# A nanobody against the bacterial UPF0235 protein J7497_12175

Target, UPF0235 protein J7497_12175: MAHENIRGNILNVRVTPRASSNRIQVIEQPDGTQLIRVYVTVPPEDGKANDAVIKLLAKELDIAQSSLTILSGHTSRNKKIRML

Starting nanobody, numbered sequentially along the chain: EVQLVESGGGLVQTGDSLRLSCAASGSTSGIDISAWFRQAPGKQRELVARVFRKGRTYYADFAKVRFTISRDTAKQTVYLQMSSLRPEDTAVYYCAVNQGRTDYWGQGTQVTVSS

Predicted starting complex, target first:
């Protein structure tokens, strides 16, 4: 897993709640884009999963949580997240 | 509020080098990410490089070999050193920073690379 290889300023994130561990996987897609799979142990209820996703991404990227903003997909497992 | 001023753009030849500067002023504490983007005519704006507060960098694939981002914290200035420039590097180059929930953008500097 190569977290330093996240290259877009808009991240395409797929969230799996209720996972066995908190983890991130970066998948290179055939069209040249990246899919960021984010696994969180918390349940999928609005707010809890989103908070856990932001916390985990910020930790793994070593940036402030405020540097990540969910642009779309607040109630969906598929999210677009802004990171400059 | 942060204000960003880019400089160093211009008309150059294929193979030339150019250093872009982005001077930050205002309330600059708490900047977490500094970045260069570019936008060519008819294209969407694209990331060139980032530097994070702790010094880690990221480069787009097209920039990895030829471009270097760096930061002088004393001058509050971010640089993009570009080498081996090609006509496809022709674009307006934008500096941007993230501070908290806000991104600030410069007005851009034109880089034109002739064949």
């Amino acid at each position: 897993m190569a977290h330093e290889n996240i290259r877009g300023n808009i991240l395409n994130v797929r969230v799996t709640p209720r996972a066995s561990s908190n983890r991130i996987q970066v998948i290179e897609q055939p069209d040249g884009t990246q899919l960021i799979r984010v696994y969180v142990t918390v349940p999928p209820e609005d707010g809890k999963a989103n908070d856990a996703v932001i916390k985990l991404l910020a930790k793994e990227l070593d940036i402030a949580q405020s540097s990540l903003t969910i642009l779309s997909g607040h109630t969906s497992r598929n999210k677009k997240i802004r990171m400059l | 509020e942060v204000q960003l001023v880019e400089s160093g753009g211009g008309l150059v030849q294929t193979g030339d080098s150019l250093r872009l500067s982005c001077a930050a002023s205002g309330s600059t504490s708490g900047i977490d990410i500094s970045a260069w983007f570019r936008q060519a005519p008819g294209k969407q704006r694209e990331l060139v490089a980032r530097v994070f507060r702790k010094g880690r960098t990221y480069y787009a694939d097209f920039a990895k070999v030829r471009f270097t981002i760096s930061r002088d914290t004393a001058k509050q200035t971010v640089y993009l050193q570009m080498s081996s420039l090609r006509p496809e590097d022709t674009a307006v180059y934008y500096c941007a920073v993230n501070q908290g929930r806000t991104d600030y953008w410069g007005q851009g500097t034109q880089v034109t690379v002739s064949s």

All structures and binding changes described here were predicted by computation, and none was checked by experiment.

## The nanobody around target Leu61, Ile63 and Leu84

The first step changed binder Arg56 to Lys in CDR2, where the arginine hydrogen-bonded to the backbone of target Leu61. The calculation showed no real preference, and the parent sequence was kept. Lysine lost the bond and only grazed target His3, suggesting that the bond contributed little.

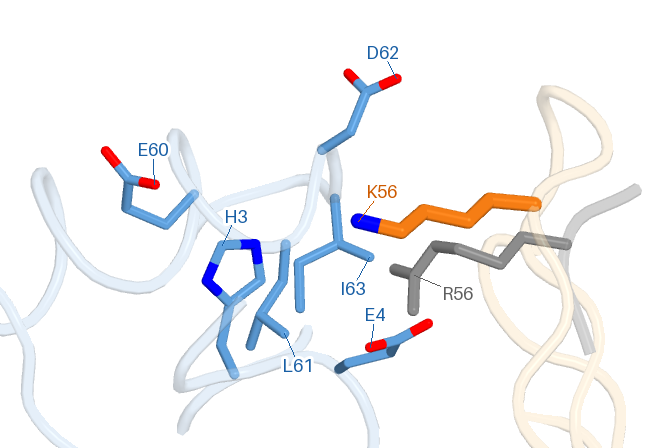
Binder Arg56 (gray) to Lys (orange), with target residues including His3 and Leu61 in blue. Only one of the repeated predictions is pictured each time, with dashes for its possible hydrogen bonds; only those that persist from model to model count as bonds in the text.

Binder Ala96, a CDR3 residue resting against target Leu84, was changed to Tyr. The edit was predicted to destabilize the complex greatly and was dropped. No reliable binding geometry emerged, probably because a space suited to a methyl group could not hold an aromatic ring.

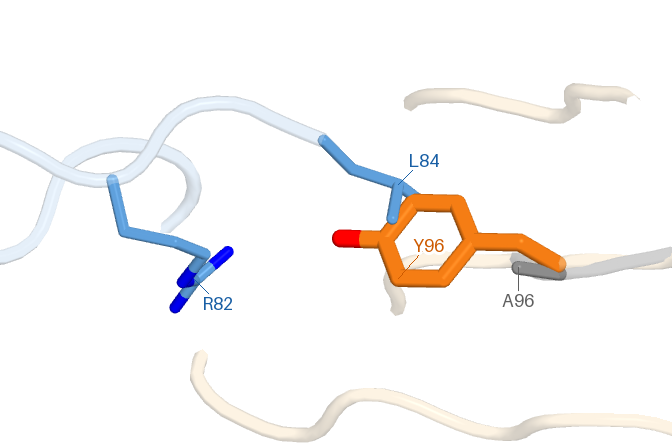
Binder Ala96 to Tyr, overlaid on the parent's pose beside target Arg82 and Leu84.

In CDR1, binder Ile33 also lay against target Leu84, and the next step changed it to Arg. The variant was computed to bind about equally well and was not adopted. Arginine met target Ile63 and hydrogen-bonded to Ser67 and the Leu84 backbone. Meanwhile, binder Asp32 and Asn98 lost their hydrogen bonds to the target, so gains and losses may have cancelled.

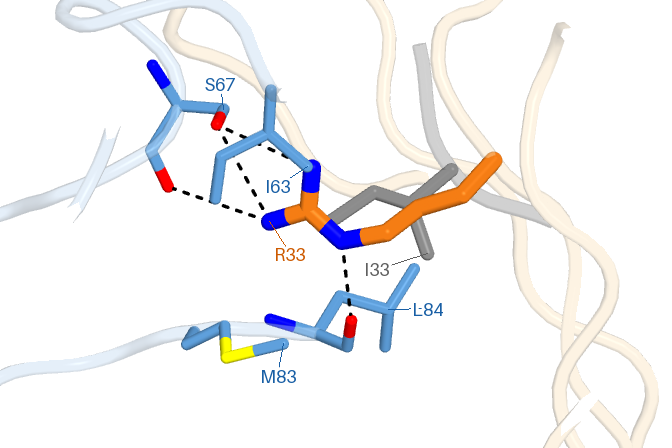
Binder Ile33 to Arg, with target Ile63, Ser67, Met83 and Leu84.

Two CDR2 edits followed together, Arg50 to Asp and Phe52 to Trp. The arginine touched target Leu84 and hydrogen-bonded to the backbones of Ile6, Gly8, Met83 and Leu84, while the phenylalanine contacted target Ile63. The calculation strongly disfavored the pair, which was discarded without yielding a dependable pose. Short, acidic aspartate cannot donate hydrogen bonds as arginine does, although the bulkier tryptophan could also have been responsible.

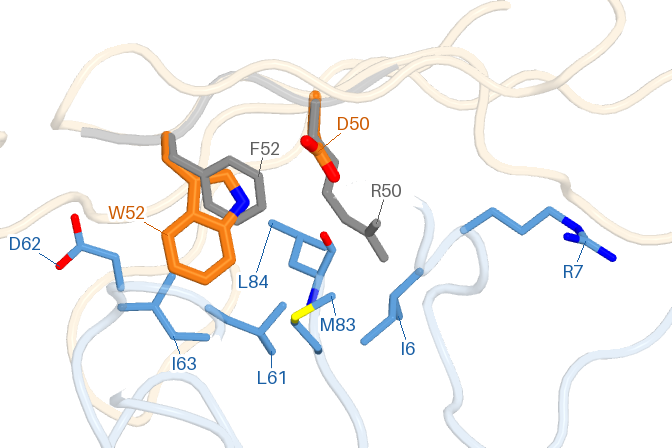
Binder Arg50 to Asp and Phe52 to Trp, overlaid on the parent's pose near target Ile6, Ile63, Met83 and Leu84.

## Target Arg82, Met83 and Leu84

The next step combined binder Gly30 to Asn with Asp103 to Glu. Gly30 in CDR1 had no lasting target contact, whereas Asp103 in CDR3 lay against target Arg82 and Leu84 and formed a salt bridge with Arg82. The pair was predicted to stabilize the complex greatly, and this variant became the parent sequence.

Glu103 kept the salt bridge and the Leu84 contact, and Asn30 stayed clear of the target. Binder Ile33 gained target Met83 and binder Tyr58 bonded to the target's Gly8 backbone, while binder Asn98 lost some packing. Glutamate's extra reach may have eased the charge pairing, but a change in CDR1 shape could also have contributed.

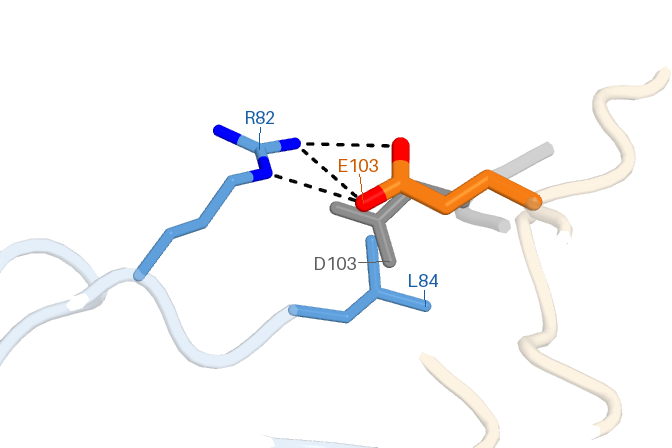
Binder Asp103 to Glu, with target Arg82 and Leu84.

Binder Ile33 to Glu, Gly100 to Ala and Arg101 to Lys were then tried together. Ile33 contacted target Met83 and Leu84; in CDR3, Gly100 brushed target Ser66 and Arg101 leaned on it. This was a much poorer predicted binder, with no trustworthy pose, and it was set aside. A carboxylate beside nonpolar side chains was one plausible cost, and reduced loop freedom without glycine was another.

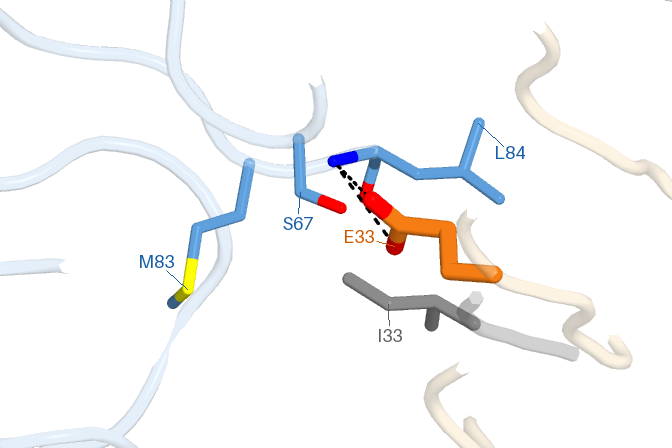
Binder Ile33 to Glu, with target Ser67, Met83 and Leu84.

Changing binder Glu103 to Asn altered the residue that paired with target Arg82 and touched Leu84. The edit was computed to be unfavorable, so Glu103 stayed. Neutral asparagine still reached Leu84 but lost the salt bridge, and binder Asp32 lost its contacts with target Ile63, Ala64 and Ser67. Some added packing elsewhere apparently could not compensate, which argued for an acid opposite Arg82.

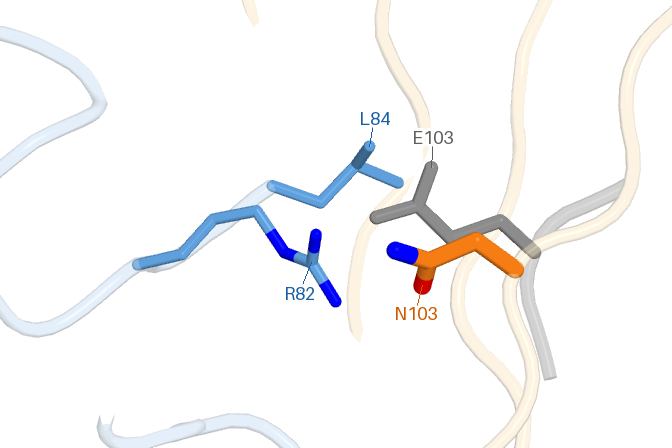
Binder Glu103 to Asn, with target Arg82 and Leu84.

Next came binder Arg50 to Lys with Ala96 to Ser. In this parent sequence, Arg50 lay against target Met83 and bonded to the backbones of Gly8, Met83 and Leu84, and Ala96 still touched Leu84. The calculation disfavored the variant, and neither edit was kept. Both new residues touched Leu84, but lysine lost the Met83 bond, and binder Tyr58 lost its bond to target Gly8. A single amino group may bridge backbone oxygens less well than arginine's broad guanidinium, and serine's polarity may have suited the leucine poorly.

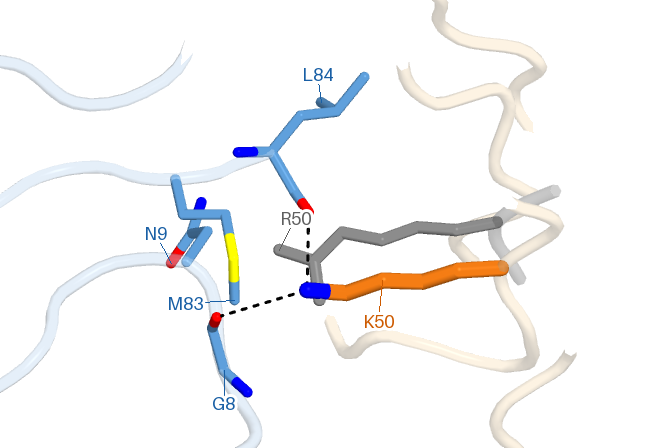
Binder Arg50 to Lys, with target Gly8, Asn9, Met83 and Leu84.

Binder Ile33 to Glu was then paired with Arg50 to Leu, replacing two residues that both engaged target Met83 and Leu84. A large destabilization was predicted, and the parent sequence stood. The variant had no credible pose. Leucine's side chain offers no hydrogen bonds and glutamate brings charge to a greasy patch, so either edit might have caused the loss.

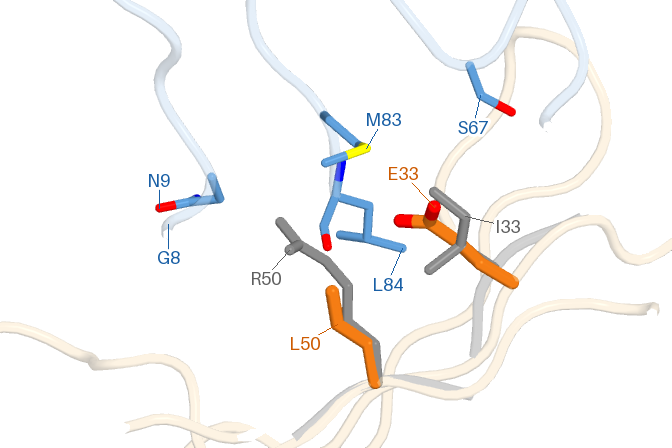
Binder Arg50 to Leu and Ile33 to Glu, overlaid on the parent's pose near target Gly8, Met83 and Leu84.

## CDR2 and target Leu61 to Ile63

Binder Phe52, whose ring rested on target Ile63, was changed to Tyr. The calculation favored this edit, and it entered the parent sequence. Tyrosine reached both Ile63 and Met83 of the target. Binder Ile33 shifted from Met83 to Ile63, Tyr58 and Asn98 gained packing, and Arg50 lost its bond to the Met83 backbone. Fuller coverage of the nonpolar patch was a likely reason for the gain.

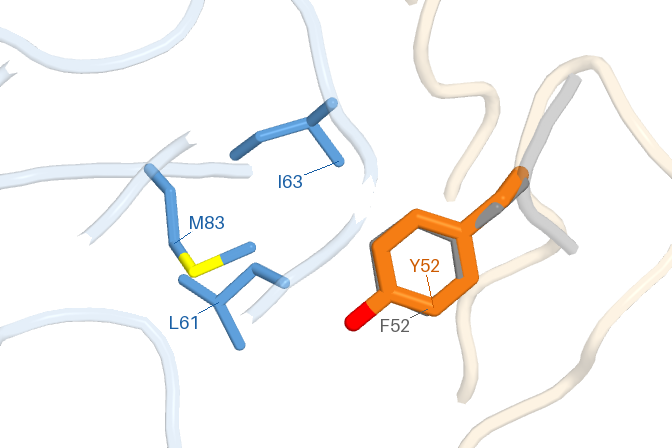
Binder Phe52 to Tyr, with target Leu61, Ile63 and Met83.

The following step joined binder Tyr52 to His with Gly100 to Ser. The tyrosine spanned target Ile63 and Met83, and the glycine skimmed Ser66 and Ser67. The combination was computed to be highly unfavorable and was dropped. Histidine kept Ile63 and bonded to the target's Leu61 backbone but lost Met83, while Ser100 only brushed Ser66. Despite further new bonds from binder Arg56, the smaller, more polar ring or the loss of glycine seemed to cost more.

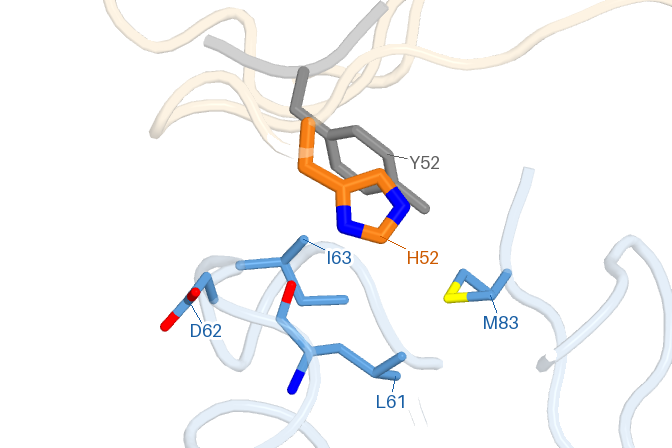
Binder Tyr52 to His, with target Leu61, Asp62, Ile63 and Met83.

Binder Lys54 to Arg accompanied Gly100 to Ala. Lys54 in CDR2 formed a salt bridge with target Asp62, and Gly100 lay lightly against the two serines. The result was a far poorer predicted binder and was not retained. Arginine preserved the salt bridge and alanine still grazed target Ser66, although binder Tyr52 lost target Met83 and Tyr58 lost some packing. These modest shifts did not explain so large a loss. Every variant lacking Gly100 fared badly, hinting that the loop needed glycine, but each carried other edits.

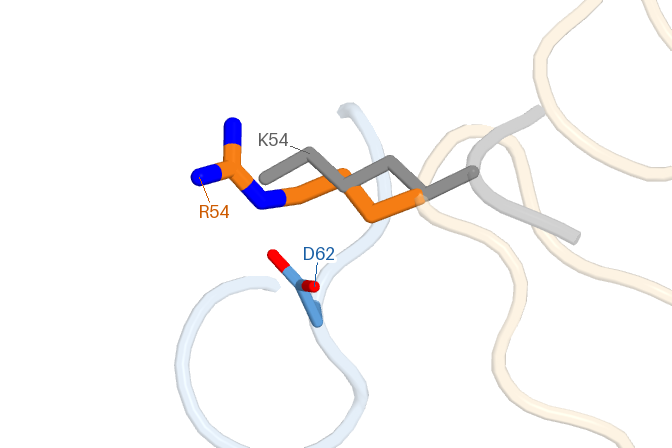
Binder Lys54 to Arg, with target Asp62.

Another step made binder Ser29 to Phe and Tyr52 to Phe. Ser29 in CDR1 had no persistent target contact, while Tyr52 covered target Ile63 and Met83. The pair was predicted to destabilize the complex and was rejected. Phe29 made no steady contact, and Phe52 held only Ile63. Losing the ring's contact with Met83 fitted the earlier comparison at this position, though an effect of Phe29 could not be excluded.

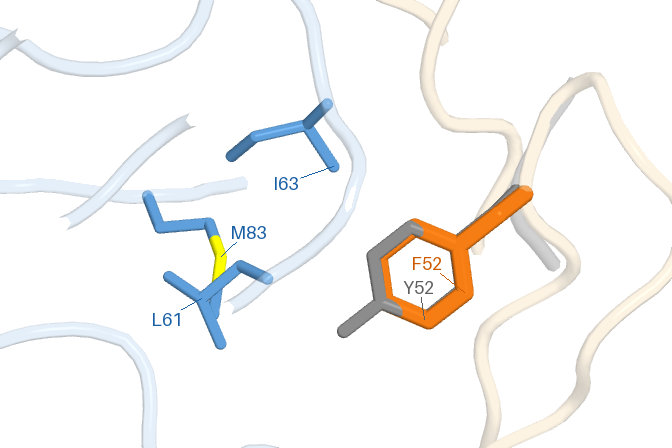
Binder Tyr52 to Phe, with target Leu61, Ile63 and Met83.

## The target's N-terminal loop and the surrounding interface

Binder Tyr58 to His changed a CDR2 residue that lay on target Arg7 and Gly8 and bonded to the Gly8 backbone. The calculation disfavored the edit, leaving the parent sequence unchanged. Histidine kept Arg7 and bonded to the Ile6 backbone instead. Both it and binder Leu47 lost target Gly8, so in this setting the smaller ring probably covered the loop less well.

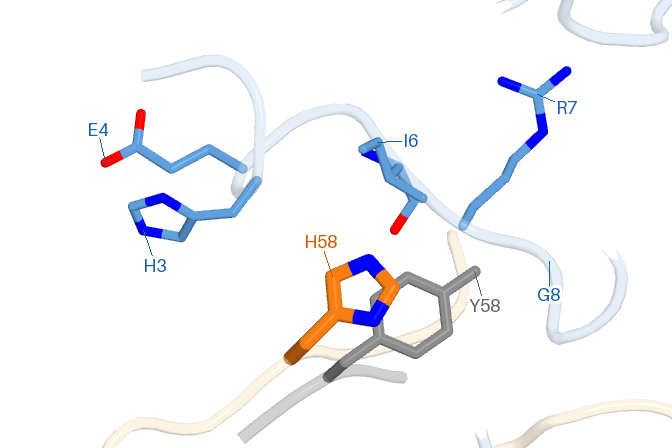
Binder Tyr58 to His, with target Ile6, Arg7 and Gly8.

Binder Arg56 to Lys, Asn98 to Thr and Glu103 to Asp formed the next step. Arg56 touched target His3 and bonded to the Leu61 backbone, Asn98 in CDR3 bonded to Ser67 and touched Leu84, and Glu103 paired with Arg82. The set was computed to be very unfavorable and was abandoned. Lys56 and Thr98 both lost their hydrogen bonds, while Asp103 retained the salt bridge. Since Lys56 alone had been neutral in the starting design, the CDR3 edits were the likelier causes.

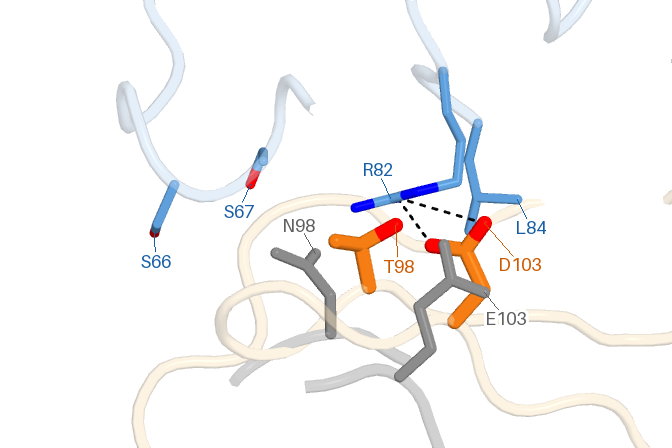
Binder Asn98 to Thr and Glu103 to Asp, with target Ser66, Ser67, Arg82 and Leu84.

Binder Arg53, a CDR2 residue without a stable target contact, was changed to His. Predicted binding was essentially unchanged, and the parent sequence remained. Histidine also stayed off the target, presumably explaining the indifference.

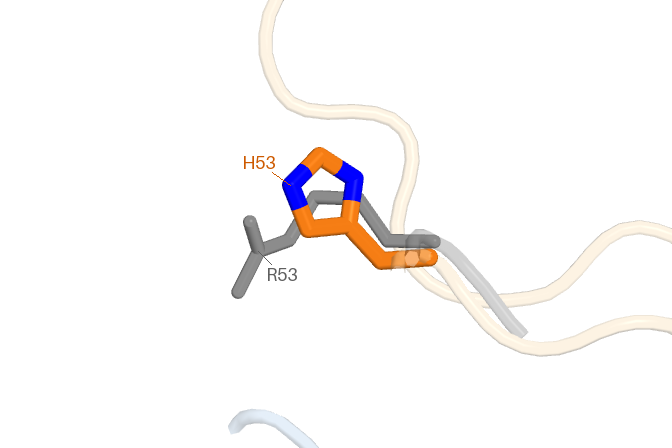
Binder Arg53 to His, with no target residue near enough to draw.

Binder Ile33 to Met, Arg50 to Ile and Lys54 to Arg were introduced together. Ile33 contacted target Ile63 and Leu84, Arg50 touched Met83 and bonded to the Gly8 and Leu84 backbones, and Lys54 paired with Asp62. The calculation heavily disfavored the variant, which gave no convincing pose and was discarded. Loss of the Arg50 hydrogen bonds was the leading suspect, although the other edits may have contributed.

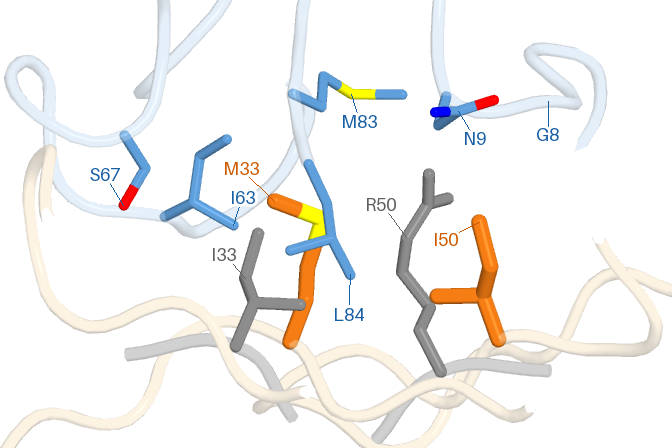
Binder Ile33 to Met and Arg50 to Ile, with target Gly8, Ile63, Met83 and Leu84.

Three CDR2 edits were then combined: Tyr52 to Phe, Arg56 to Val and Tyr58 to His. Tyr52 covered target Ile63 and Met83, Arg56 engaged His3 and Leu61, and Tyr58 lay on Arg7 and Gly8. The variant was a better predicted binder, and all three edits were carried forward.

Phe52 now spanned target Leu61, Ile63 and Met83, while Val56 merely grazed His3. His58 moved along the loop, bonding to the target's Glu4 backbone and resting on Asn5 and Ile6. Binder Arg50 regained its bonds to the Ile6 and Met83 backbones. Phe52 and His58 had each appeared in poorer variants, so the edits probably depended on one another, perhaps because the shorter valine let CDR2 settle differently.

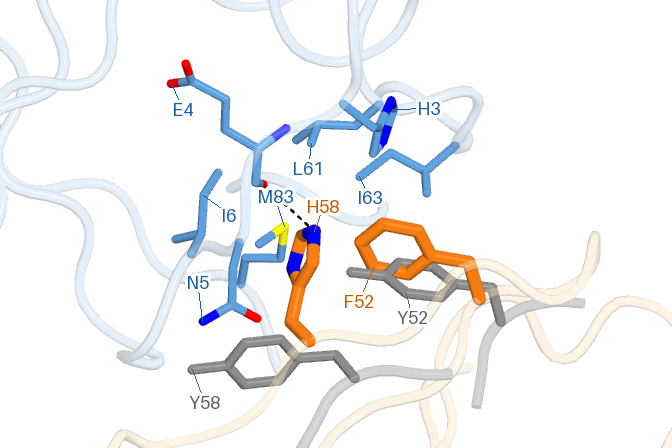
Binder Tyr58 to His and Tyr52 to Phe, with target Glu4, Asn5, Ile6, Leu61, Ile63 and Met83.

## The interface as a whole

That variant was the best of the series, a far better predicted binder than the starting nanobody, with a confidently modelled interface. Its net edits were Gly30 to Asn, Arg56 to Val, Tyr58 to His and Asp103 to Glu.

Final nanobody: EVQLVESGGGLVQTGDSLRLSCAASGSTSNIDISAWFRQAPGKQRELVARVFRKGVTHYADFAKVRFTISRDTAKQTVYLQMSSLRPEDTAVYYCAVNQGRTEYWGQGTQVTVSS

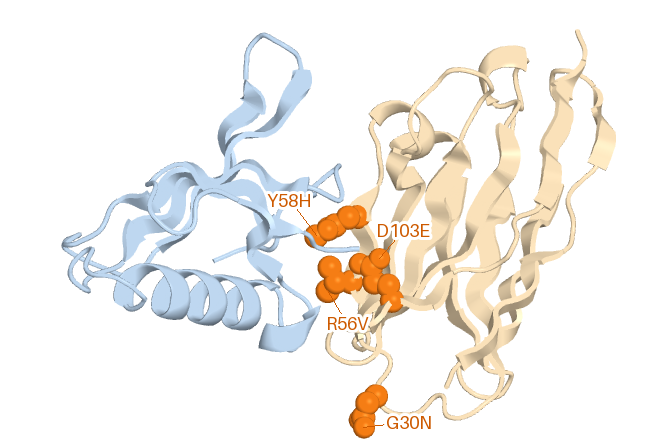
The final complex, with the target in pale blue, the binder in pale orange and side chains that differ from the start as orange spheres.

The predictions favored a binder that enclosed target Leu84 with Ile33, Phe37 and a small Ala96, while Arg50 tied the target's N-terminal loop to the Met83 and Leu84 backbone. They favored Phe or Tyr at binder position 52, placed to reach both Ile63 and Met83, and an acid at 103 facing target Arg82, with Glu in the best designs. Binder Lys54 paired with target Asp62, and Asp32 and Asn98 bonded to target Ser67. His58 was favored only alongside Phe52 and Val56, while positions 53 and 56 tolerated the single edits tried.

The calculations argued against a bulky residue at binder position 96 and a neutral one at 103. They also disfavored every variant that replaced Arg50 or Gly100 or placed Glu at 33, although those edits were only ever tested in combination.